# Mutating a nanobody against prefoldin subunit 2

The target was prefoldin subunit 2 from Saprolegniaceae: MAEAQLNEQQVIATYKGMRNEVRQLAEKHAELELELHEHQRVADTLKGYDGSRRAFRMVGGVLVERTVAEVLPAVASNAEGIQKLIVQVADLLKQKEAAANAWQAQYNIRSQ

The starting binder was a 112-residue nanobody (VHH): EVQLVESGGGLVQAGGSLRLSCVASGIGASLGIMAWYRQPPGNERDWVATIVNSSTSYADSVKGRFTVSRDNAKNTLYLQMNSLEPEDTATYYCWDLLRKIWGQGTLVTVSS

The site was mostly helical. On the target, Leu25, Leu32, Leu85, Val89 and Leu92 offered hydrophobic surface among polar and charged residues such as Lys28, Asn78, Lys84, Gln88 and Lys96, while Arg57 and Arg66 came from strands. In the starting model, the binder's CDR1 lay against target Leu92, CDR2 around Lys84 and Gln88, and CDR3 against Lys28 and Leu85. Its framework reached Asn78 and the strand arginines.

All structures and outcomes here were computed, with each verdict coming from a structure prediction model's assessment of the interface and none from an experiment. Each variant was compared with the best design up to that point, called the reference. Numbering is sequential along each chain and follows no antibody scheme.

## Thr50Leu and Lys100His

In the binder, Thr50 of CDR2 rested against target Gln88, and Lys100 of CDR3 sat near the like charge of target Lys28. With leucine and histidine in their places, predicted affinity fell, and the starting design remained the reference.

The variant could not be placed reliably, so there were no new contacts to interpret. Histidine should have eased the repulsion, which casts some suspicion on the larger, nonpolar Leu50, but neither mutation was tested alone.

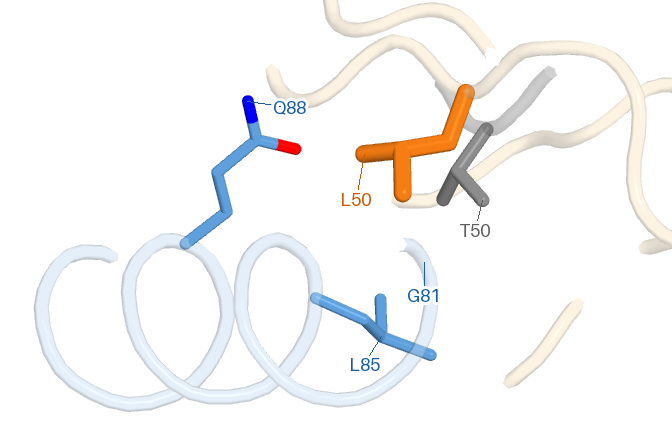
Thr50Leu near target Gly81, Leu85 and Gln88, with the old side chain in gray, the new one in orange and target residues in blue. Throughout, dashed lines are the polar contacts of just the one model drawn; a bond that most other predictions lack is treated as absent in the text.

## Thr50Val and Asn53Tyr

Both mutations were in CDR2, where Thr50 contacted target Gln88 and Asn53 only grazed target Leu92 and Gln95. Predicted affinity was lower than for the reference, and the pair was dropped.

Again, no trustworthy pose emerged. Valine keeps roughly the shape of threonine without its hydroxyl, while tyrosine adds a large ring at the edge of the interface. Either the lost polarity or the extra bulk could have been responsible.

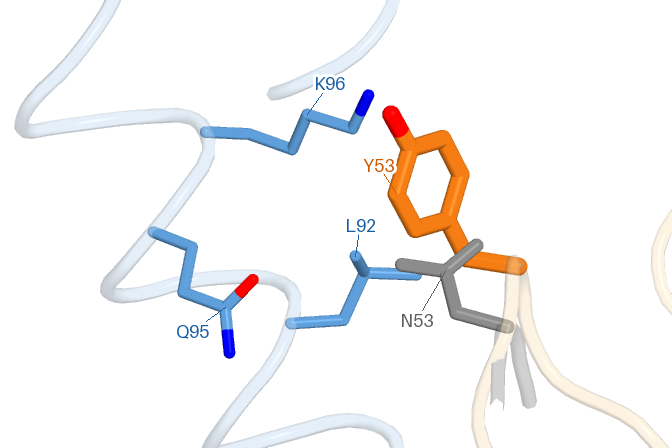
Asn53Tyr beside target Leu92, Gln95 and Lys96.

## Gly32Glu and Ser57Glu

Gly32 in CDR1 had no consistent contact with the target. Ser57 in CDR2 lay against target Lys84 and hydrogen-bonded to Gln88. When both became glutamate, predicted affinity rose sharply, and this variant became the reference.

Glu32 formed a salt bridge with target Lys96 and leaned on Leu92, although it also approached the like charge of Glu21. Glu57 formed a salt bridge with target Lys84 while lying along Gln88, and binder Thr50 gained a hydrogen bond to that same glutamine. Glutamate probably suited these positions because its methylenes can lie on the helix while its carboxylate reaches a lysine. How the gain divided between the mutations is unknown.

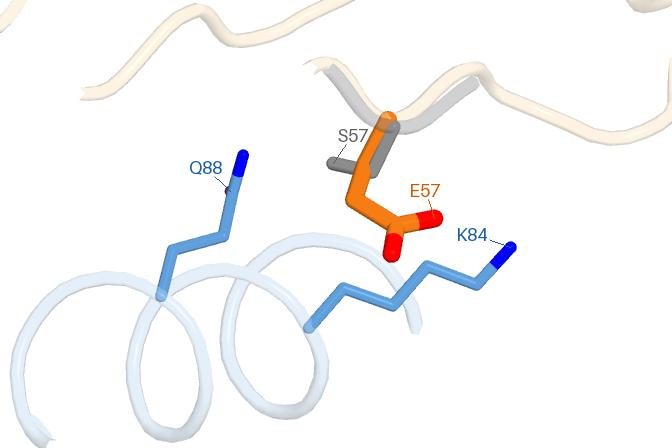
Ser57Glu with target Lys84 and Gln88.

## Ile51Gln

Ile51 in CDR2 made only glancing contact with target Gln88. Replacing it with glutamine lowered predicted affinity, so isoleucine stayed.

Gln51 found no steady partner on the target, and binder Leu98 lost its packing against target Lys28. This position usually points into a nanobody's own core, so a polar side chain may have unsettled the support for the binding loops.

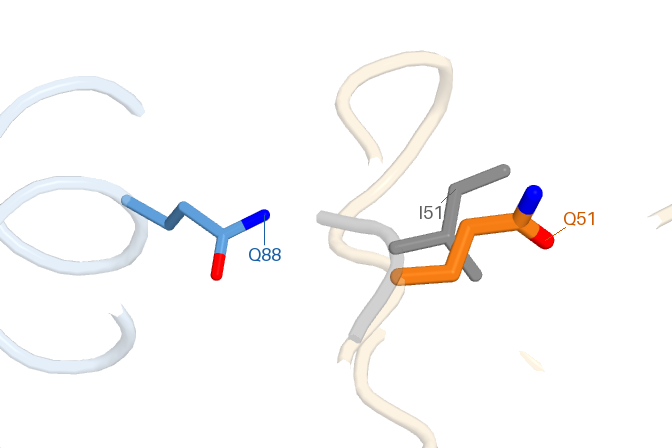
Ile51Gln and target Gln88.

## Leu97Phe

Leu97 in CDR3 sat against target Lys28 and Leu85. Predicted affinity was higher with phenylalanine, and the mutation joined the two glutamates in the reference.

Phe97 kept those contacts and also reached target Leu32. Elsewhere, binder Glu44 gained a salt bridge with target Arg66 and contact with Ala74, and binder Lys100 was no longer close enough to target Lys28 to suggest repulsion. The larger ring likely filled the hydrophobic space between the helices more completely.

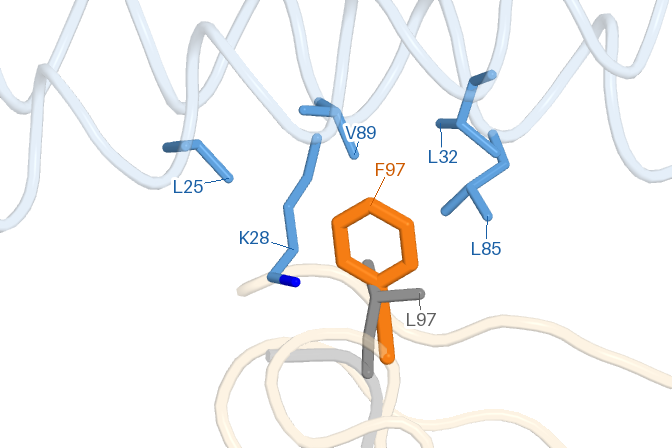
Leu97Phe among target Leu25, Lys28, Leu32, Leu85 and Val89.

## Glu57Pro and Phe97Leu

This variant put proline in place of binder Glu57, the partner of target Lys84, and returned Phe97, which touched target Lys28, Leu32 and Leu85, to leucine. Predicted affinity fell steeply, and neither mutation was kept.

The model gave no dependable pose. The reversion undid a mutation that had helped on its own. Proline probably added to the cost, since it cannot form a salt bridge and restricts the backbone.

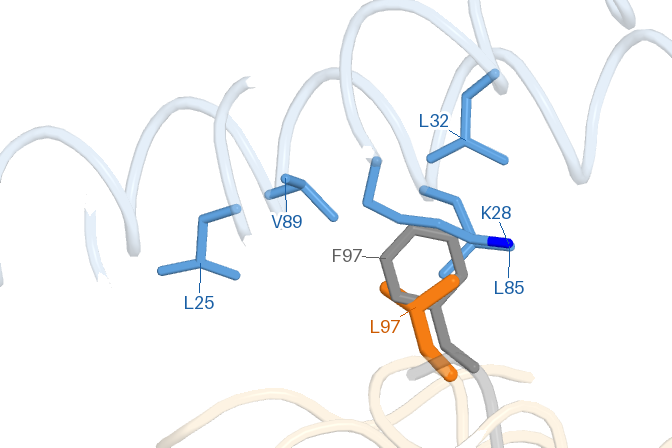
Phe97Leu with target Leu25, Lys28, Leu32, Leu85 and Val89.

## Asn53Ser

In the current reference, Asn53 of CDR2 hydrogen-bonded to target Gln95. Shortening it to serine left predicted affinity about the same, and the reference stood.

Ser53 only brushed target Leu92. Binder Leu98 also lost a backbone hydrogen bond to target Lys28, and binder Lys100 moved back toward that lysine. The bond to Gln95 apparently contributed little, as is common for exposed hydrogen bonds that compete with water.

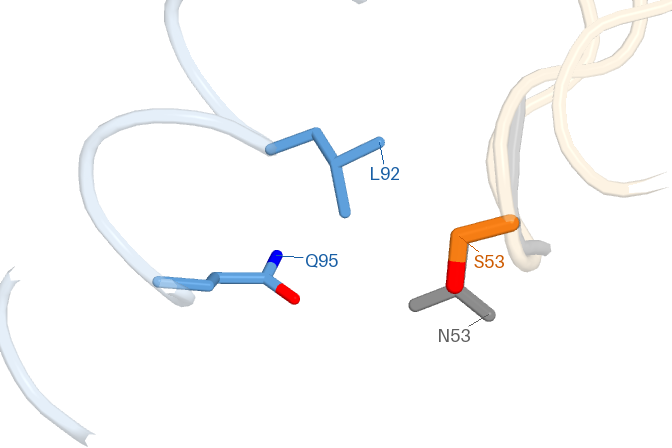
Asn53Ser near target Leu92 and Gln95.

## Leu98Ile and Lys100Asp

In CDR3, the backbone of Leu98 hydrogen-bonded to target Lys28, while Lys100 had marginal contact with target Lys28 and Glu31. Isoleucine and aspartate together gave a much lower predicted affinity and were discarded.

Ile98 settled against target Gln24 and Leu25 without the backbone bond. Asp100 stayed at the fringe of target Lys28 and formed no salt bridge despite its opposite charge. Binder Glu44 also lost its contacts with target Arg66 and Ala74. Isoleucine's branching next to the backbone, or the new charge, may have shifted the loop and the binder with it.

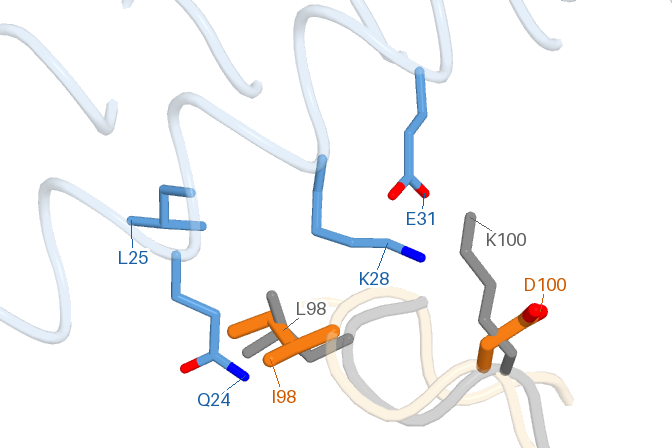
Leu98Ile and Lys100Asp beside target Gln24, Leu25, Lys28 and Glu31.

## Thr56Met

Thr56 in CDR2 scarcely reached target Gln88. With methionine there, predicted affinity was essentially unchanged, and threonine was retained.

Met56 engaged the glutamine no more closely, and binder Lys100 again approached target Lys28. The position probably faced away from the interface, leaving a longer side chain little to do.

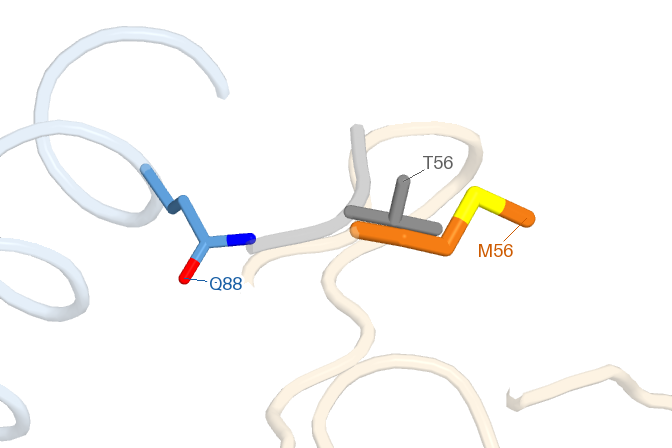
Thr56Met and target Gln88.

## Glu32Lys and Thr56Ile

Binder Glu32 was paired with target Lys96, touched Leu92 and lay near Glu21, whereas binder Thr56 only skimmed target Gln88. A large fall in predicted affinity followed their replacement with lysine and isoleucine, so the reference was kept.

No reliable complex was predicted. The charge reversal is the likelier cause, because it would turn attraction to target Lys96 into repulsion, and position 56 had tolerated methionine. Any attraction to target Glu21 evidently did not compensate, although a cost from Ile56 cannot be excluded.

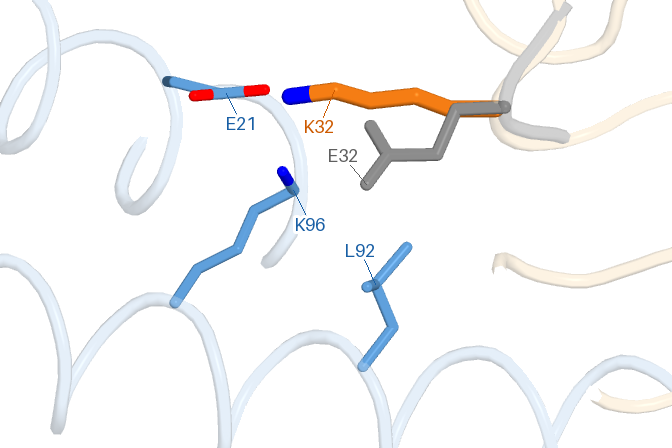
Glu32Lys, laid onto the earlier design's pose, with target Glu21, Leu92 and Lys96.

## Thr50Glu and Phe97Asp

Here acidic residues replaced binder Thr50, which contacted target Leu85 and Gln88, and binder Phe97, which contacted target Lys28, Leu32 and Leu85. Predicted affinity was far lower, and the variant was set aside.

Without a credible pose, the explanation rests on chemistry. Both carboxylates would have faced target Leu85, where shedding their water would be costly, and the aromatic ring was gone. Nearby lysines apparently did not make this patch suitable for acids.

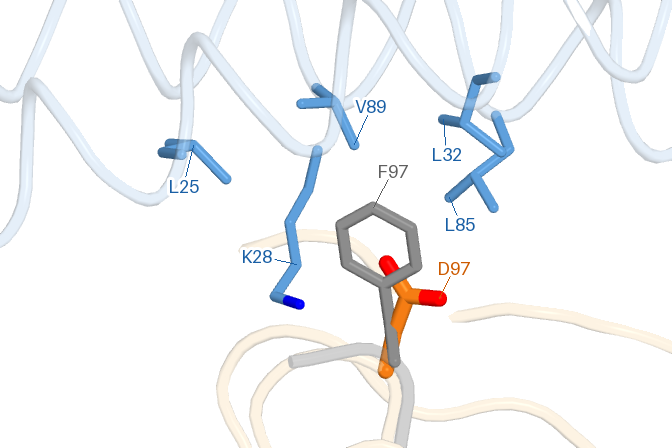
Phe97Asp, laid onto the earlier design's pose, among target Leu25, Lys28, Leu32, Leu85 and Val89.

## Leu98Met and Lys100Asn

Binder Leu98, with its backbone bond to target Lys28, became methionine, and binder Lys100, at the edge of target Lys28 and Glu31, became asparagine. Predicted affinity rose, and both mutations were carried into the reference.

Met98 lay across target Gln24, Leu25 and Lys28, while Asn100 had no lasting target contact. The backbone bond to Lys28 now came from binder Phe97, and binder Glu44 gained packing against target Arg57. Flexible, unbranched methionine may have followed the helix better than leucine or isoleucine, and a neutral residue at 100 would avoid repulsion. Their contributions were not separated.

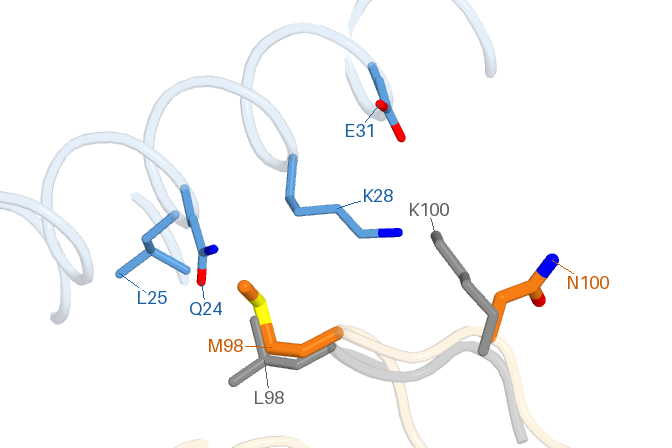
Leu98Met and Lys100Asn beside target Gln24, Leu25, Lys28 and Glu31.

## Thr56Ala and Phe97Asn

Binder Thr56 still hardly met target Gln88, while Phe97 now nestled among target Lys28, Leu32, Leu85 and Val89. Mutating them to alanine and asparagine made predicted affinity fall a long way, and neither was adopted.

Ala56 remained peripheral. Asn97 kept the backbone bond and contact with target Lys28 but lost Leu32, Leu85 and Val89. Binder Ser55 lost a hydrogen bond to target Gln88 and binder Met98 left target Leu25, although binder Ile33 picked up target Val89. Loss of the ring's hydrophobic contacts was the most plausible cause.

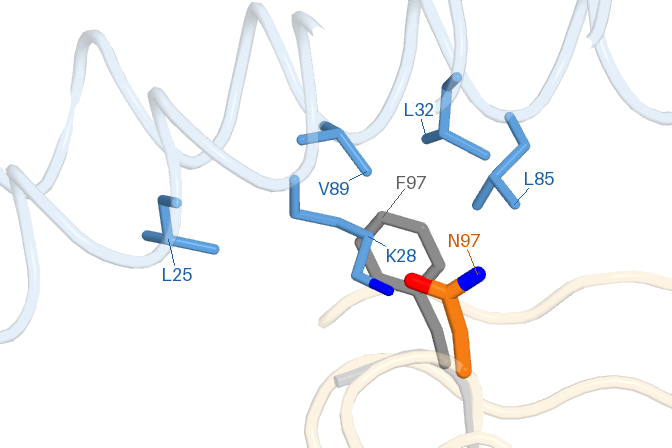
Phe97Asn with target Leu25, Lys28, Leu32, Leu85 and Val89.

## Thr50Arg and Asn53Asp

In CDR2, Thr50 sat against target Leu85 and Gln88, and Asn53 lightly touched target Leu92 and Gln95. The variant with arginine and aspartate had much lower predicted affinity and did not replace the reference.

Locally, Arg50 kept contact with target Leu85 and hydrogen-bonded to Gln88, and Asp53 rested on target Leu92. However, framework residues Arg45 and Trp47 lost their backbone bonds to target Asn78, and binder Glu44 lost packing against target Arg57. The long arginine may have pushed the framework away, though Asp53 could also have contributed.

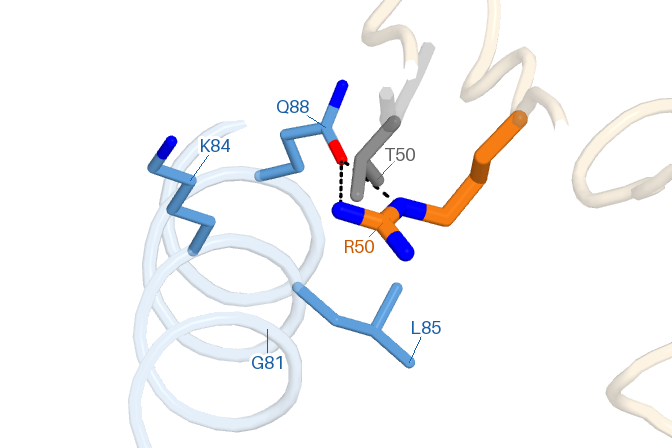
Thr50Arg near target Gly81, Lys84, Leu85 and Gln88.

## Val52Leu and Glu57Gln

Val52 of CDR2 touched target Gln88 and Leu92, and binder Glu57 held the salt bridge to target Lys84. With leucine and glutamine substituted, predicted affinity fell heavily, so both were dropped.

Gln57 still lay along target Lys84 and Gln88, but without the salt bridge. Leu52 additionally reached target Val89, and binder Tyr58 gained a backbone bond to target Lys84. Meanwhile, binder Glu32 lost its packing with target Leu92, as did binder Thr50 with target Leu85 and Gln88. The missing charge, crowding by leucine, or both could explain the result.

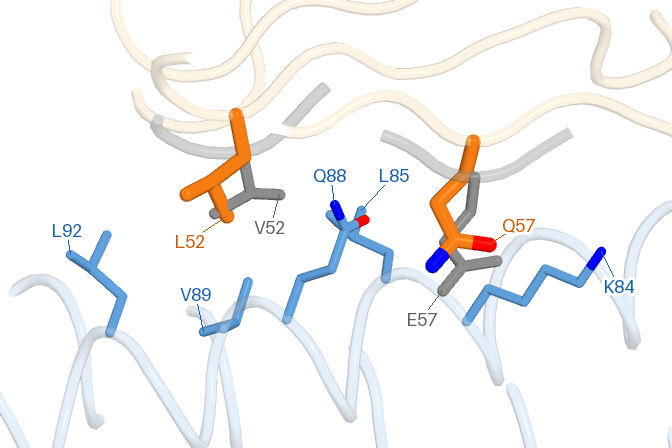
Val52Leu and Glu57Gln with target Lys84, Leu85, Gln88, Val89 and Leu92.

## Asn53Ser alongside Met98 and Asn100

Serine was tried again at binder position 53, where asparagine now only skirted target Leu92 and Gln95. Predicted affinity held roughly level, and the reference kept asparagine.

Ser53 made faint contact with target Leu92. The same outcome in two backgrounds suggested that the asparagine's amide was dispensable.

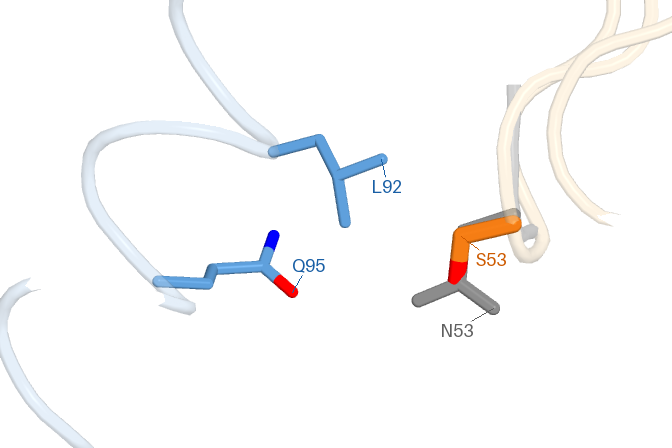
Asn53Ser beside target Leu92 and Gln95.

## The resulting design and what the target wants

The best design carried Gly32Glu, Ser57Glu, Leu97Phe, Leu98Met and Lys100Asn. Its predicted affinity was far higher than that of the starting nanobody, and its interface was modelled with confidence.

Its sequence was: EVQLVESGGGLVQAGGSLRLSCVASGIGASLEIMAWYRQPPGNERDWVATIVNSSTEYADSVKGRFTVSRDNAKNTLYLQMNSLEPEDTATYYCWDFMRNIWGQGTLVTVSS

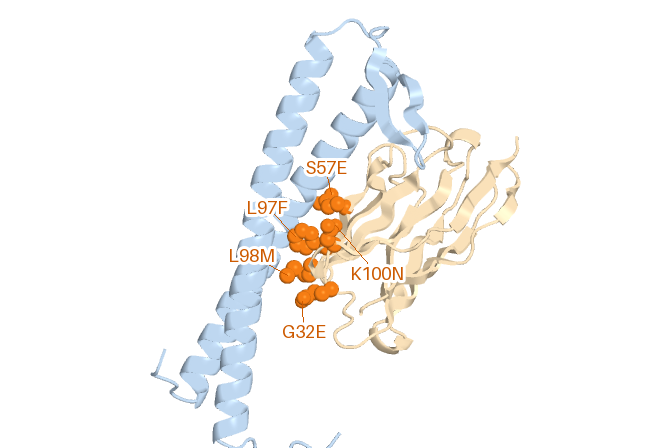
The whole final complex, with the target in pale blue, the binder in pale orange and side chains that differ from the start as orange spheres.

The predictions favored a large hydrophobic side chain at binder position 97, against target Lys28, Leu32, Leu85 and Val89. Phenylalanine there was the only gain traced to a single mutation. They also favored glutamates at 32 and 57, paired with target Lys96 and Lys84, and methionine at 98 together with neutral asparagine at 100.

Around these, the favored design kept small CDR2 residues (Thr50, Val52 and Ser55) against target Gln88, hydrophobic Ile51 beside them, and framework contacts from Gly42, Glu44, Arg45 and Trp47 to target Arg57, Arg66 and Asn78. Serine at binder position 53 and methionine at 56 were tolerated without benefit.

The predictions argued against a small or polar residue at 97, glutamine at 51, loss of the negative charge at 32 or 57, and the combination of Ile98 with Asp100. Every replacement of Thr50 also came with lower predicted affinity. Apart from Ile51Gln, these losses came from paired mutations, so they are firmer evidence against the combinations than against any one residue.